Student: The target is the lipopolysaccharide core biosynthesis protein from Candidatus Magnetomorum sp. HK-1.

Target sequence: MNMAELYQYNQSLIDSATRLKEGHRNSLFNWFSAQPEGVRVDALRLMRKNLGKYKSKLNNETYAEILYSSLIVALNKMRIIETTKAHKRGMDSEQGRKITQIKIARIIEERKRSRNAKKRDFISQLFAEIDQLRKEGLSWREIEKYFLRNHRKKISYAYIQQEFNRIKNCRMKL

Starting binder: SDIFDVFMGLETREQVKAYAASLVRNRGMDEQEIIGTVQERAKEKGLFDTPEVNEVLLFISNYFDEVWDAANQ

In silico complex, binder last:
Amino acid sequence: MNMAELYQYNQSLIDSATRLKEGHRNSLFNWFSAQPEGVRVDALRLMRKNLGKYKSKLNNETYAEILYSSLIVALNKMRIIETTKAHKRGMDSEQGRKITQIKIARIIEERKRSRNAKKRDFISQLFAEIDQLRKEGLSWREIEKYFLRNHRKKISYAYIQQEFNRIKNCRMKL
Amino acid sequence: SDIFDVFMGLETREQVKAYAASLVRNRGMDEQEIIGTVQERAKEKGLFDTPEVNEVLLFISNYFDEVWDAANQ
Repeated sequence: MNMAELYQYNQSLIDSATRLKEGHRNSLFNWFSAQPEGVRVDALRLMRKNLGKYKSKLNNETYAEILYSSLIVALNKMRIIETTKAHKRGMDSEQGRKITQIKIARIIEERKRSRNAKKRDFISQLFAEIDQLRKEGLSWREIEKYFLRNHRKKISYAYIQQEFNRIKNCRMKL
Repeated sequence: SDIFDVFMGLETREQVKAYAASLVRNRGMDEQEIIGTVQERAKEKGLFDTPEVNEVLLFISNYFDEVWDAANQ
């Protein structure tokens, strides 16, 4: 227990204004204390700008919490800026480039998976329509054109066939 | 959906700004809600304070600075 727990203050206002957890807020103060004085003064200039954004929330009862929240937001932004500057000074390092490429590759793969999930959902929703088109004699290539023309979806005929057959096989097992 | 994964998948500064604007418009999120959500998700994924995440956070913050400046002349 410490003396800070004995003082009344509006914690929910600080939580909503900063959207940062107490542990994160505490780490910003540890970071702030370690900065050169010029960085600390600049953080206060940014805090002053942030107060303008909270002007409608200021009153005699909330002034201290809003001032504190404005500082926290400024510290969060200043740490991001200063960390980015440190990284840019190391941008030519081989290690920095390798880490960036690995993360880019992971992001690209996750986007590909998301796009495929949407295609699967669309084909599943239209399963009965696709089944009827096949019964009427349309080829898979004709169904691809039908999707583009009538649903504005470009999905390759091979993927449509693959997913239709997967769903059909799953439904027959039930 | 997870806004962290969407932000990290975007390729340009303009895409980041457009998505941030859509979160305001479609979900009613404010700047700190977006920033805090991205940072918390980064912590959960072990990516907190990485250059890639921080660059996205700066683009988001710059967009909201632009909106504020335009509204206040």

Tutor: All the structures and outcomes here are computed predictions, with no binding measurements behind them.

Student: The first round is G36A. The binder's Gly36, in helix 3, only grazes the target's Arg19 and Leu20. What does a methyl group do?

Tutor: The modelled interface is about as good as before, so the starting design remains the incumbent, our best so far. Ala36 rests against the target's Arg19 and the binder shifts, gaining contacts with the target's Lys49 but losing some packing on Lys21, Arg79 and Ile80. These changes may cancel out.

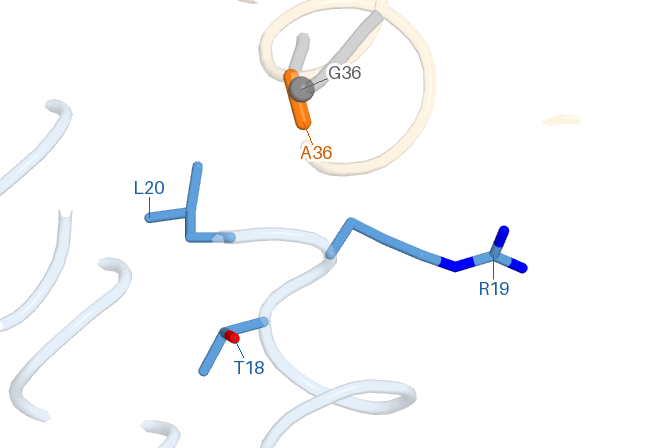
G36A beside the target's Thr18, Arg19 and Leu20, with the old residue gray, the new side chain orange and target residues blue. These views use one predicted model apiece and draw its polar contacts as dashes; the text goes by what most predictions agree on, which may be fewer bonds.

Student: Next come K43A, L47T and D65A. Lys43 hydrogen-bonds to the target's His24, loop residue Leu47 brushes its Lys103 and Arg106, and Asp65 in helix 4 forms salt bridges with its Lys53 and Lys77.

Tutor: Together they are predicted to destabilize the complex severely, and the binder has no reliable placement. Losing the salt bridges and hydrogen bond is a plausible cause, though no single swap can be blamed.

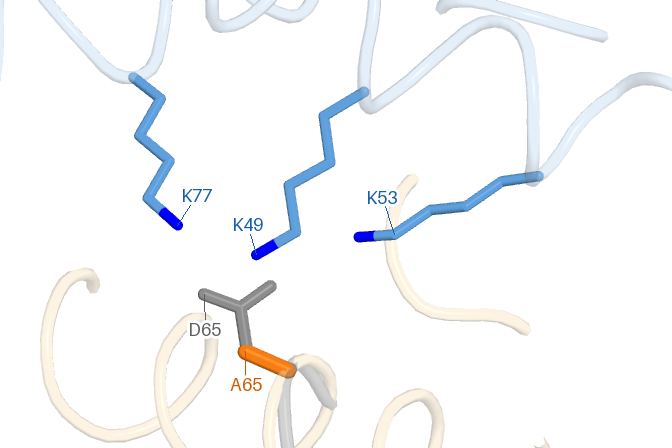
D65A, overlaid on the earlier pose, with the target's Lys49, Lys53 and Lys77.

Student: What about E31D, L47W and L58K? Besides the same loop position, these change Glu31 in helix 3, which pairs with the target's Lys53, and Leu58 in helix 4, which nestles against its Ile80, Ile81 and Thr84.

Tutor: The modelled interface deteriorates sharply, leaving no trustworthy arrangement to inspect. A charged lysine probably suits that largely nonpolar patch poorly, but the shorter acid or bulky tryptophan could also contribute.

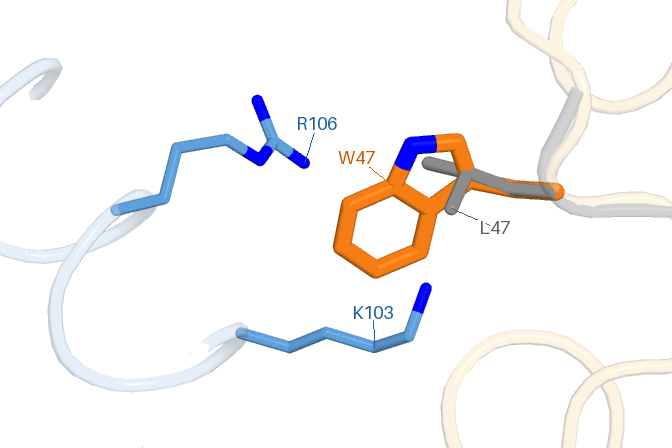
L47W, overlaid on the earlier pose, with the target's Lys103 and Arg106.

Student: Then S61Y, in helix 4, where serine hydrogen-bonds to the target's Lys77.

Tutor: This swap is predicted to stabilize the complex, and it gives us a new incumbent. Tyr61 lies against the target's Lys77 and hydrogen-bonds to its Asn76. As the pose adjusts, the binder's Gln32 meets the target's Thr18, while the binder's Trp68 leaves the target's Gly52. The ring likely covers lysine's hydrocarbon stem in a way serine cannot.

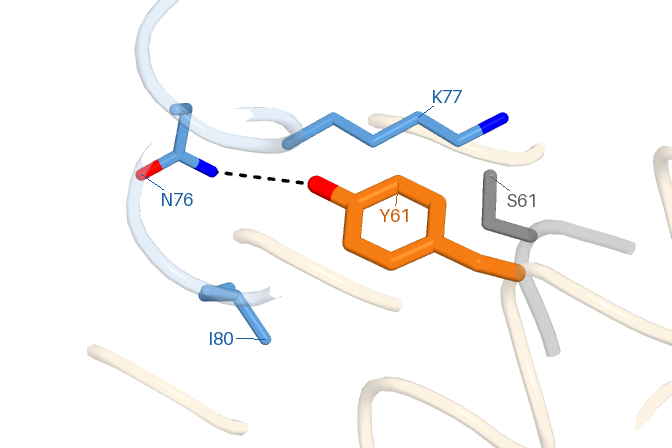
S61Y with the target's Asn76, Lys77 and Ile80.

Student: E55D shortens an acid in helix 4 that has no consistent contact with the target. Does it matter?

Tutor: Predicted stability is essentially unchanged, and the swap is not kept. Asp55 does form a salt bridge with the target's Lys88, but such a pair may earn little if both charges are already well served by water.

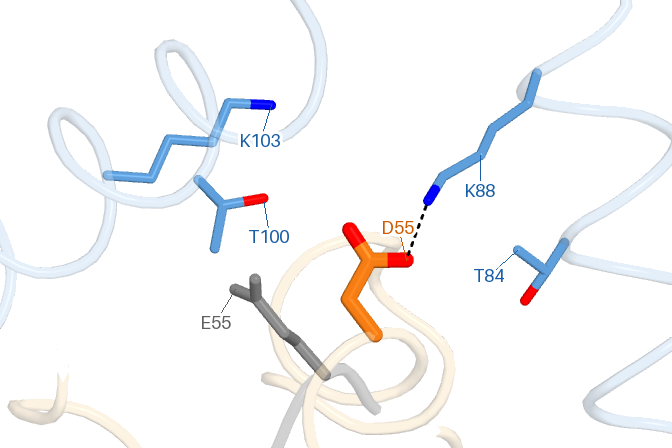
E55D with the target's Thr84, Lys88, Thr100 and Lys103.

Student: How does L58S fare? That leucine sits against the target's Ile80, Ile81 and Thr84.

Tutor: The modelled interface deteriorates, so leucine stays. Serine only skims the target's Ile80 and Thr84, and the binder's Asn54 also loses its hold on Ile80. This single swap suggests that the patch needs the nonpolar bulk leucine supplies.

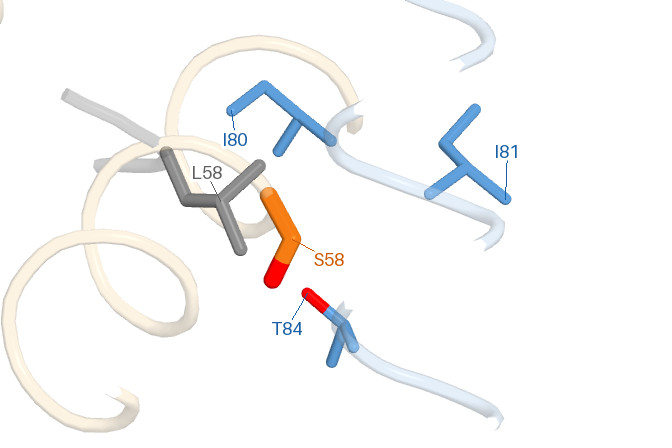
L58S with the target's Ile80, Ile81 and Thr84.

Student: Now E31D, Y61N and W68L. Glu31 pairs with the target's Lys53, Tyr61 touches its Asn76 and Lys77, and Trp68 in helix 4 lies along its Lys49 and Lys53.

Tutor: The combination is predicted to destabilize the complex greatly. In a shifted pose, Asp31 pairs with the target's Lys53 and Lys77, but Asn61 retains only Lys77 and Leu68 only Lys49. The binder's Asp65 loses its bridge to Lys77, and its Asn54 and Leu58 come off the target's Ile80. Removing both aromatic rings may cost more packing than rearranged charge pairs can repay.

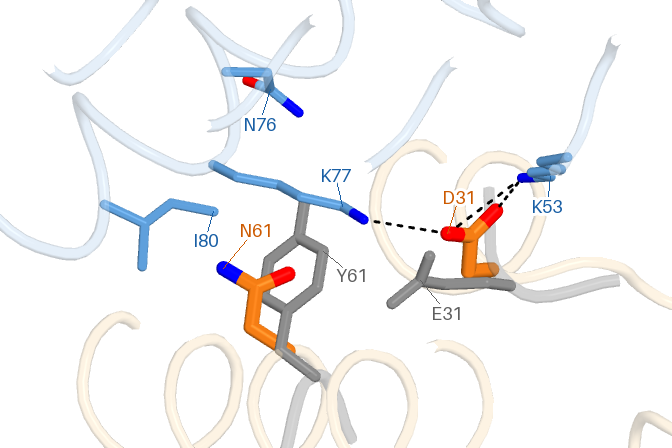
Y61N and E31D with the target's Lys53, Asn76, Lys77 and Ile80.

Student: And Y61R alone, replacing the tyrosine that touches the target's Asn76 and Lys77?

Tutor: Here the modelled interface deteriorates drastically, and the binder's position becomes uncertain. Arginine would bring a positive charge next to the target's Lys77 while removing the ring, so repulsion and lost packing are both likely.

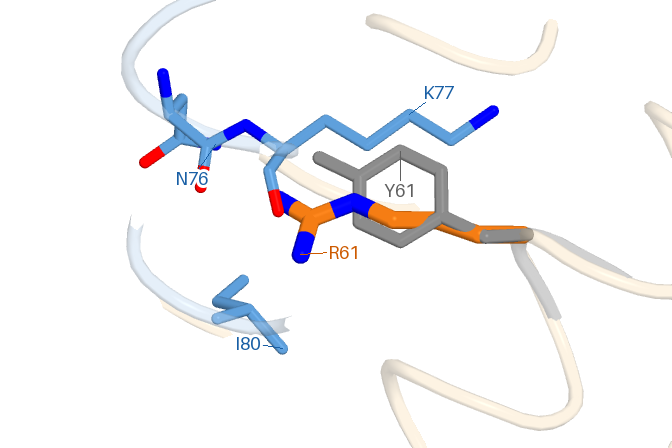
Y61R, overlaid on the earlier pose, with the target's Asn76, Lys77 and Ile80.

Student: The next round combines R13K, L47K and N54L. In the incumbent, neither Arg13 in helix 2 nor Leu47 keeps a lasting target contact, while Asn54 in helix 4 touches the target's Ile80.

Tutor: The modelled interface improves, and all three swaps join Tyr61 in the incumbent. Leu54 covers the target's Ile80 and Thr83, and Tyr61 trades its hydrogen bond to Asn76 for packing on Ile80. Neither new lysine engages the target steadily, so better nonpolar coverage by Leu54 is the likeliest explanation, although this round does not isolate it.

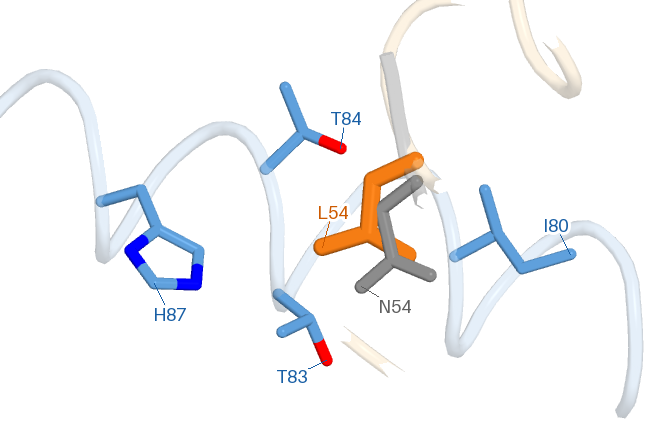
N54L with the target's Ile80, Thr83, Thr84 and His87.

Student: What happens with G36H, L54E and L58F? Gly36 lightly touches the target's Arg19 and Leu20, Leu54 covers its Ile80 and Thr83, and Leu58 its Ile80, Ile81 and Thr84.

Tutor: They are predicted to destabilize the complex heavily, and no dependable pose emerges. Glutamate would put a charge on the nonpolar patch, and either new ring might crowd the interface, but their effects cannot be separated.

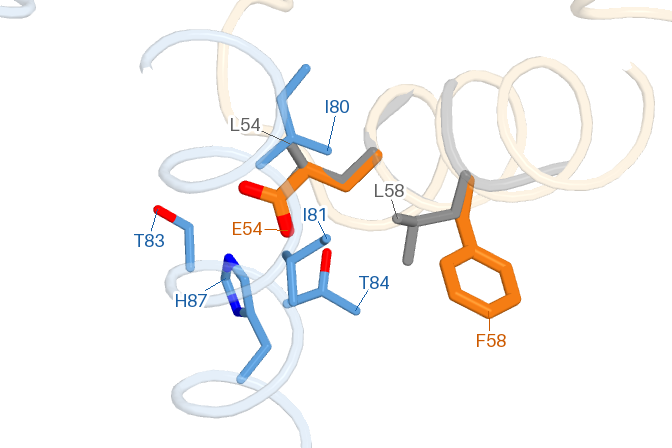
L58F and L54E, overlaid on the earlier pose, with the target's Ile80, Ile81, Thr83, Thr84 and His87.

Student: G36A comes up again, now on the current incumbent. Glycine still just grazes the target's Arg19 and Leu20.

Tutor: This time it is predicted to stabilize the complex, and it is carried forward. Ala36 again leans on the target's Arg19, now without moving the binder or sacrificing other contacts. Alanine also favors a helix more than glycine does. Perhaps the intervening swaps hold the binder steadily enough for those benefits to count.

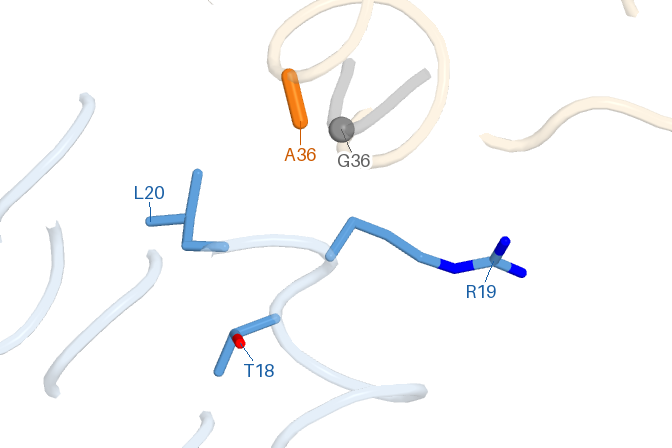
G36A with the target's Thr18, Arg19 and Leu20.

Student: L54Y puts a ring where leucine meets the target's Ile80 and Thr83. What follows?

Tutor: The modelled interface deteriorates, and the incumbent keeps leucine. Tyr54 touches the same residues, but the binder shifts, and its Asp49 and Asp65 lose salt bridges to the target's Arg79 and Lys49, respectively. The larger side chain seems to fit only at the expense of contacts elsewhere.

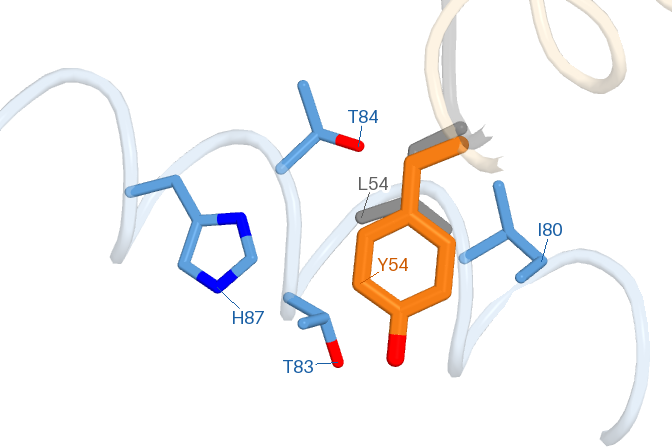
L54Y with the target's Ile80, Thr83, Thr84 and His87.

Student: And E33Y? Glu33, in helix 3, both rests against the target's Arg19 and forms a salt bridge with it.

Tutor: The modelled interface holds about level, so the incumbent stands. The pose moves, and Tyr33 stays against Arg19 without the charge pair. A ring lying on arginine may roughly make up for that loss.

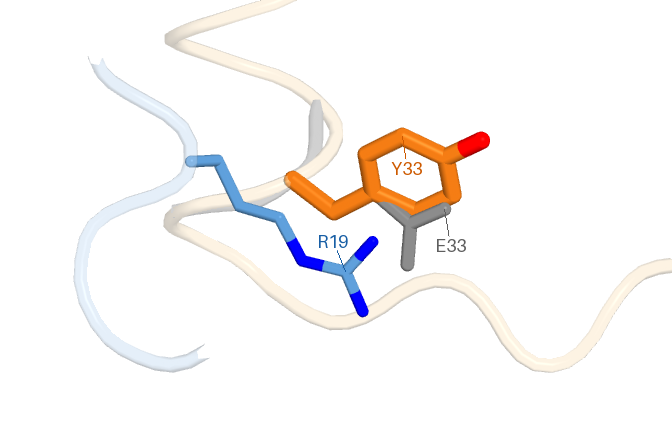
E33Y with the target's Arg19, the old binder overlaid on the new pose.

Student: V6A trims a valine in helix 1 that has no persistent target contact.

Tutor: It makes no appreciable difference to predicted stability and is not retained. Ala6 finds no steady partner on the target either, and the binder's fold presumably tolerates the smaller residue.

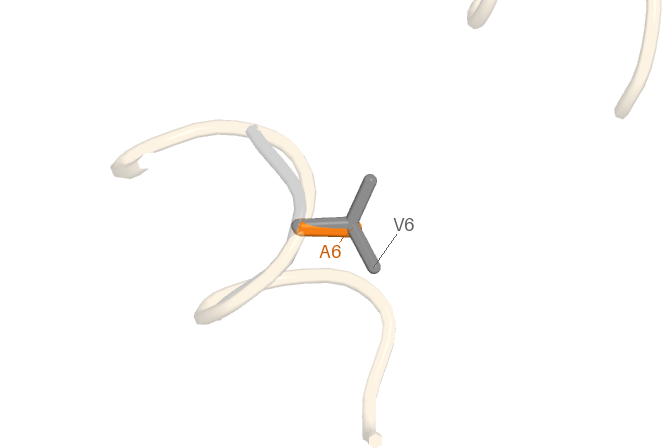
V6A, the old binder overlaid on the new pose, with no target residue near enough to draw.

Student: What about E31R, at the glutamate paired with the target's Lys53?

Tutor: That is predicted to destabilize the complex strongly. Arg31 places its positive charge close to Lys53, and the binder's Asp65 loses its bridge to the target's Lys49. The binder's Asp30 gains one with the target's Arg19, but turning attraction into repulsion probably outweighs it.

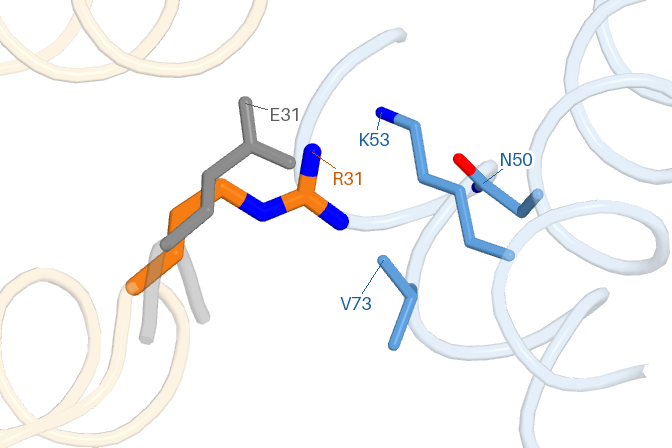
E31R with the target's Asn50, Lys53 and Val73.

Student: Then Q39K, in helix 3, where glutamine hydrogen-bonds to the target's Asn76.

Tutor: The modelled interface deteriorates badly, with no convincing placement for the binder. Lysine probably cannot reproduce the neutral amide's hydrogen bonding, and it adds positive charge facing an already basic surface.

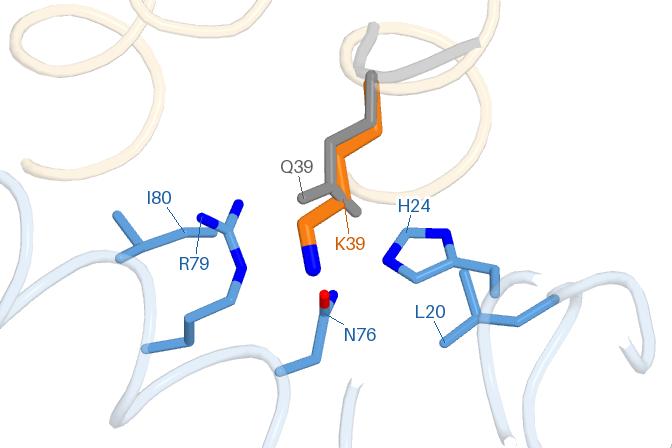
Q39K, overlaid on the earlier pose, with the target's Leu20, His24, Asn76, Arg79 and Ile80.

Student: Which design comes out best overall?

Tutor: The incumbent carrying R13K, G36A, L47K, N54L and S61Y. Its modelled interface improves greatly on the starting one and is predicted with confidence.

Final binder: SDIFDVFMGLETKEQVKAYAASLVRNRGMDEQEIIATVQERAKEKGKFDTPEVLEVLLFIYNYFDEVWDAANQ

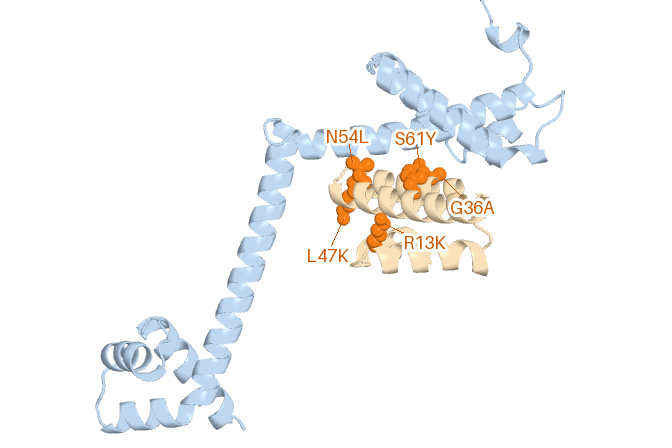
The final complex, with the target pale blue, the binder pale orange and side chains that differ from the start as orange spheres.

Student: So what does this target want from a binder?

Tutor: The predictions favor nonpolar packing around the target's Ile80, flanked by acids that meet its lysines and arginines. On binder helix 4, that means leucines at 54 and 58, alongside the unvaried Leu57, and tyrosine at 61 against the target's Lys77 and Ile80. The binder's Asp65 pairs with the target's Lys49 and Lys77, and its Trp68 lies on Lys49 and Lys53, though neither position is varied alone.

On helix 3, they favor an acid at 31 for the target's Lys53, glutamine at 39 for its Asn76 and, in the improved design, alanine at 36 against its Arg19. Position 33 accepts glutamate or tyrosine.

They disfavor positive charge at binder positions 31, 39 and 61, a small polar residue at 58, and a ring as large as tyrosine's at 54.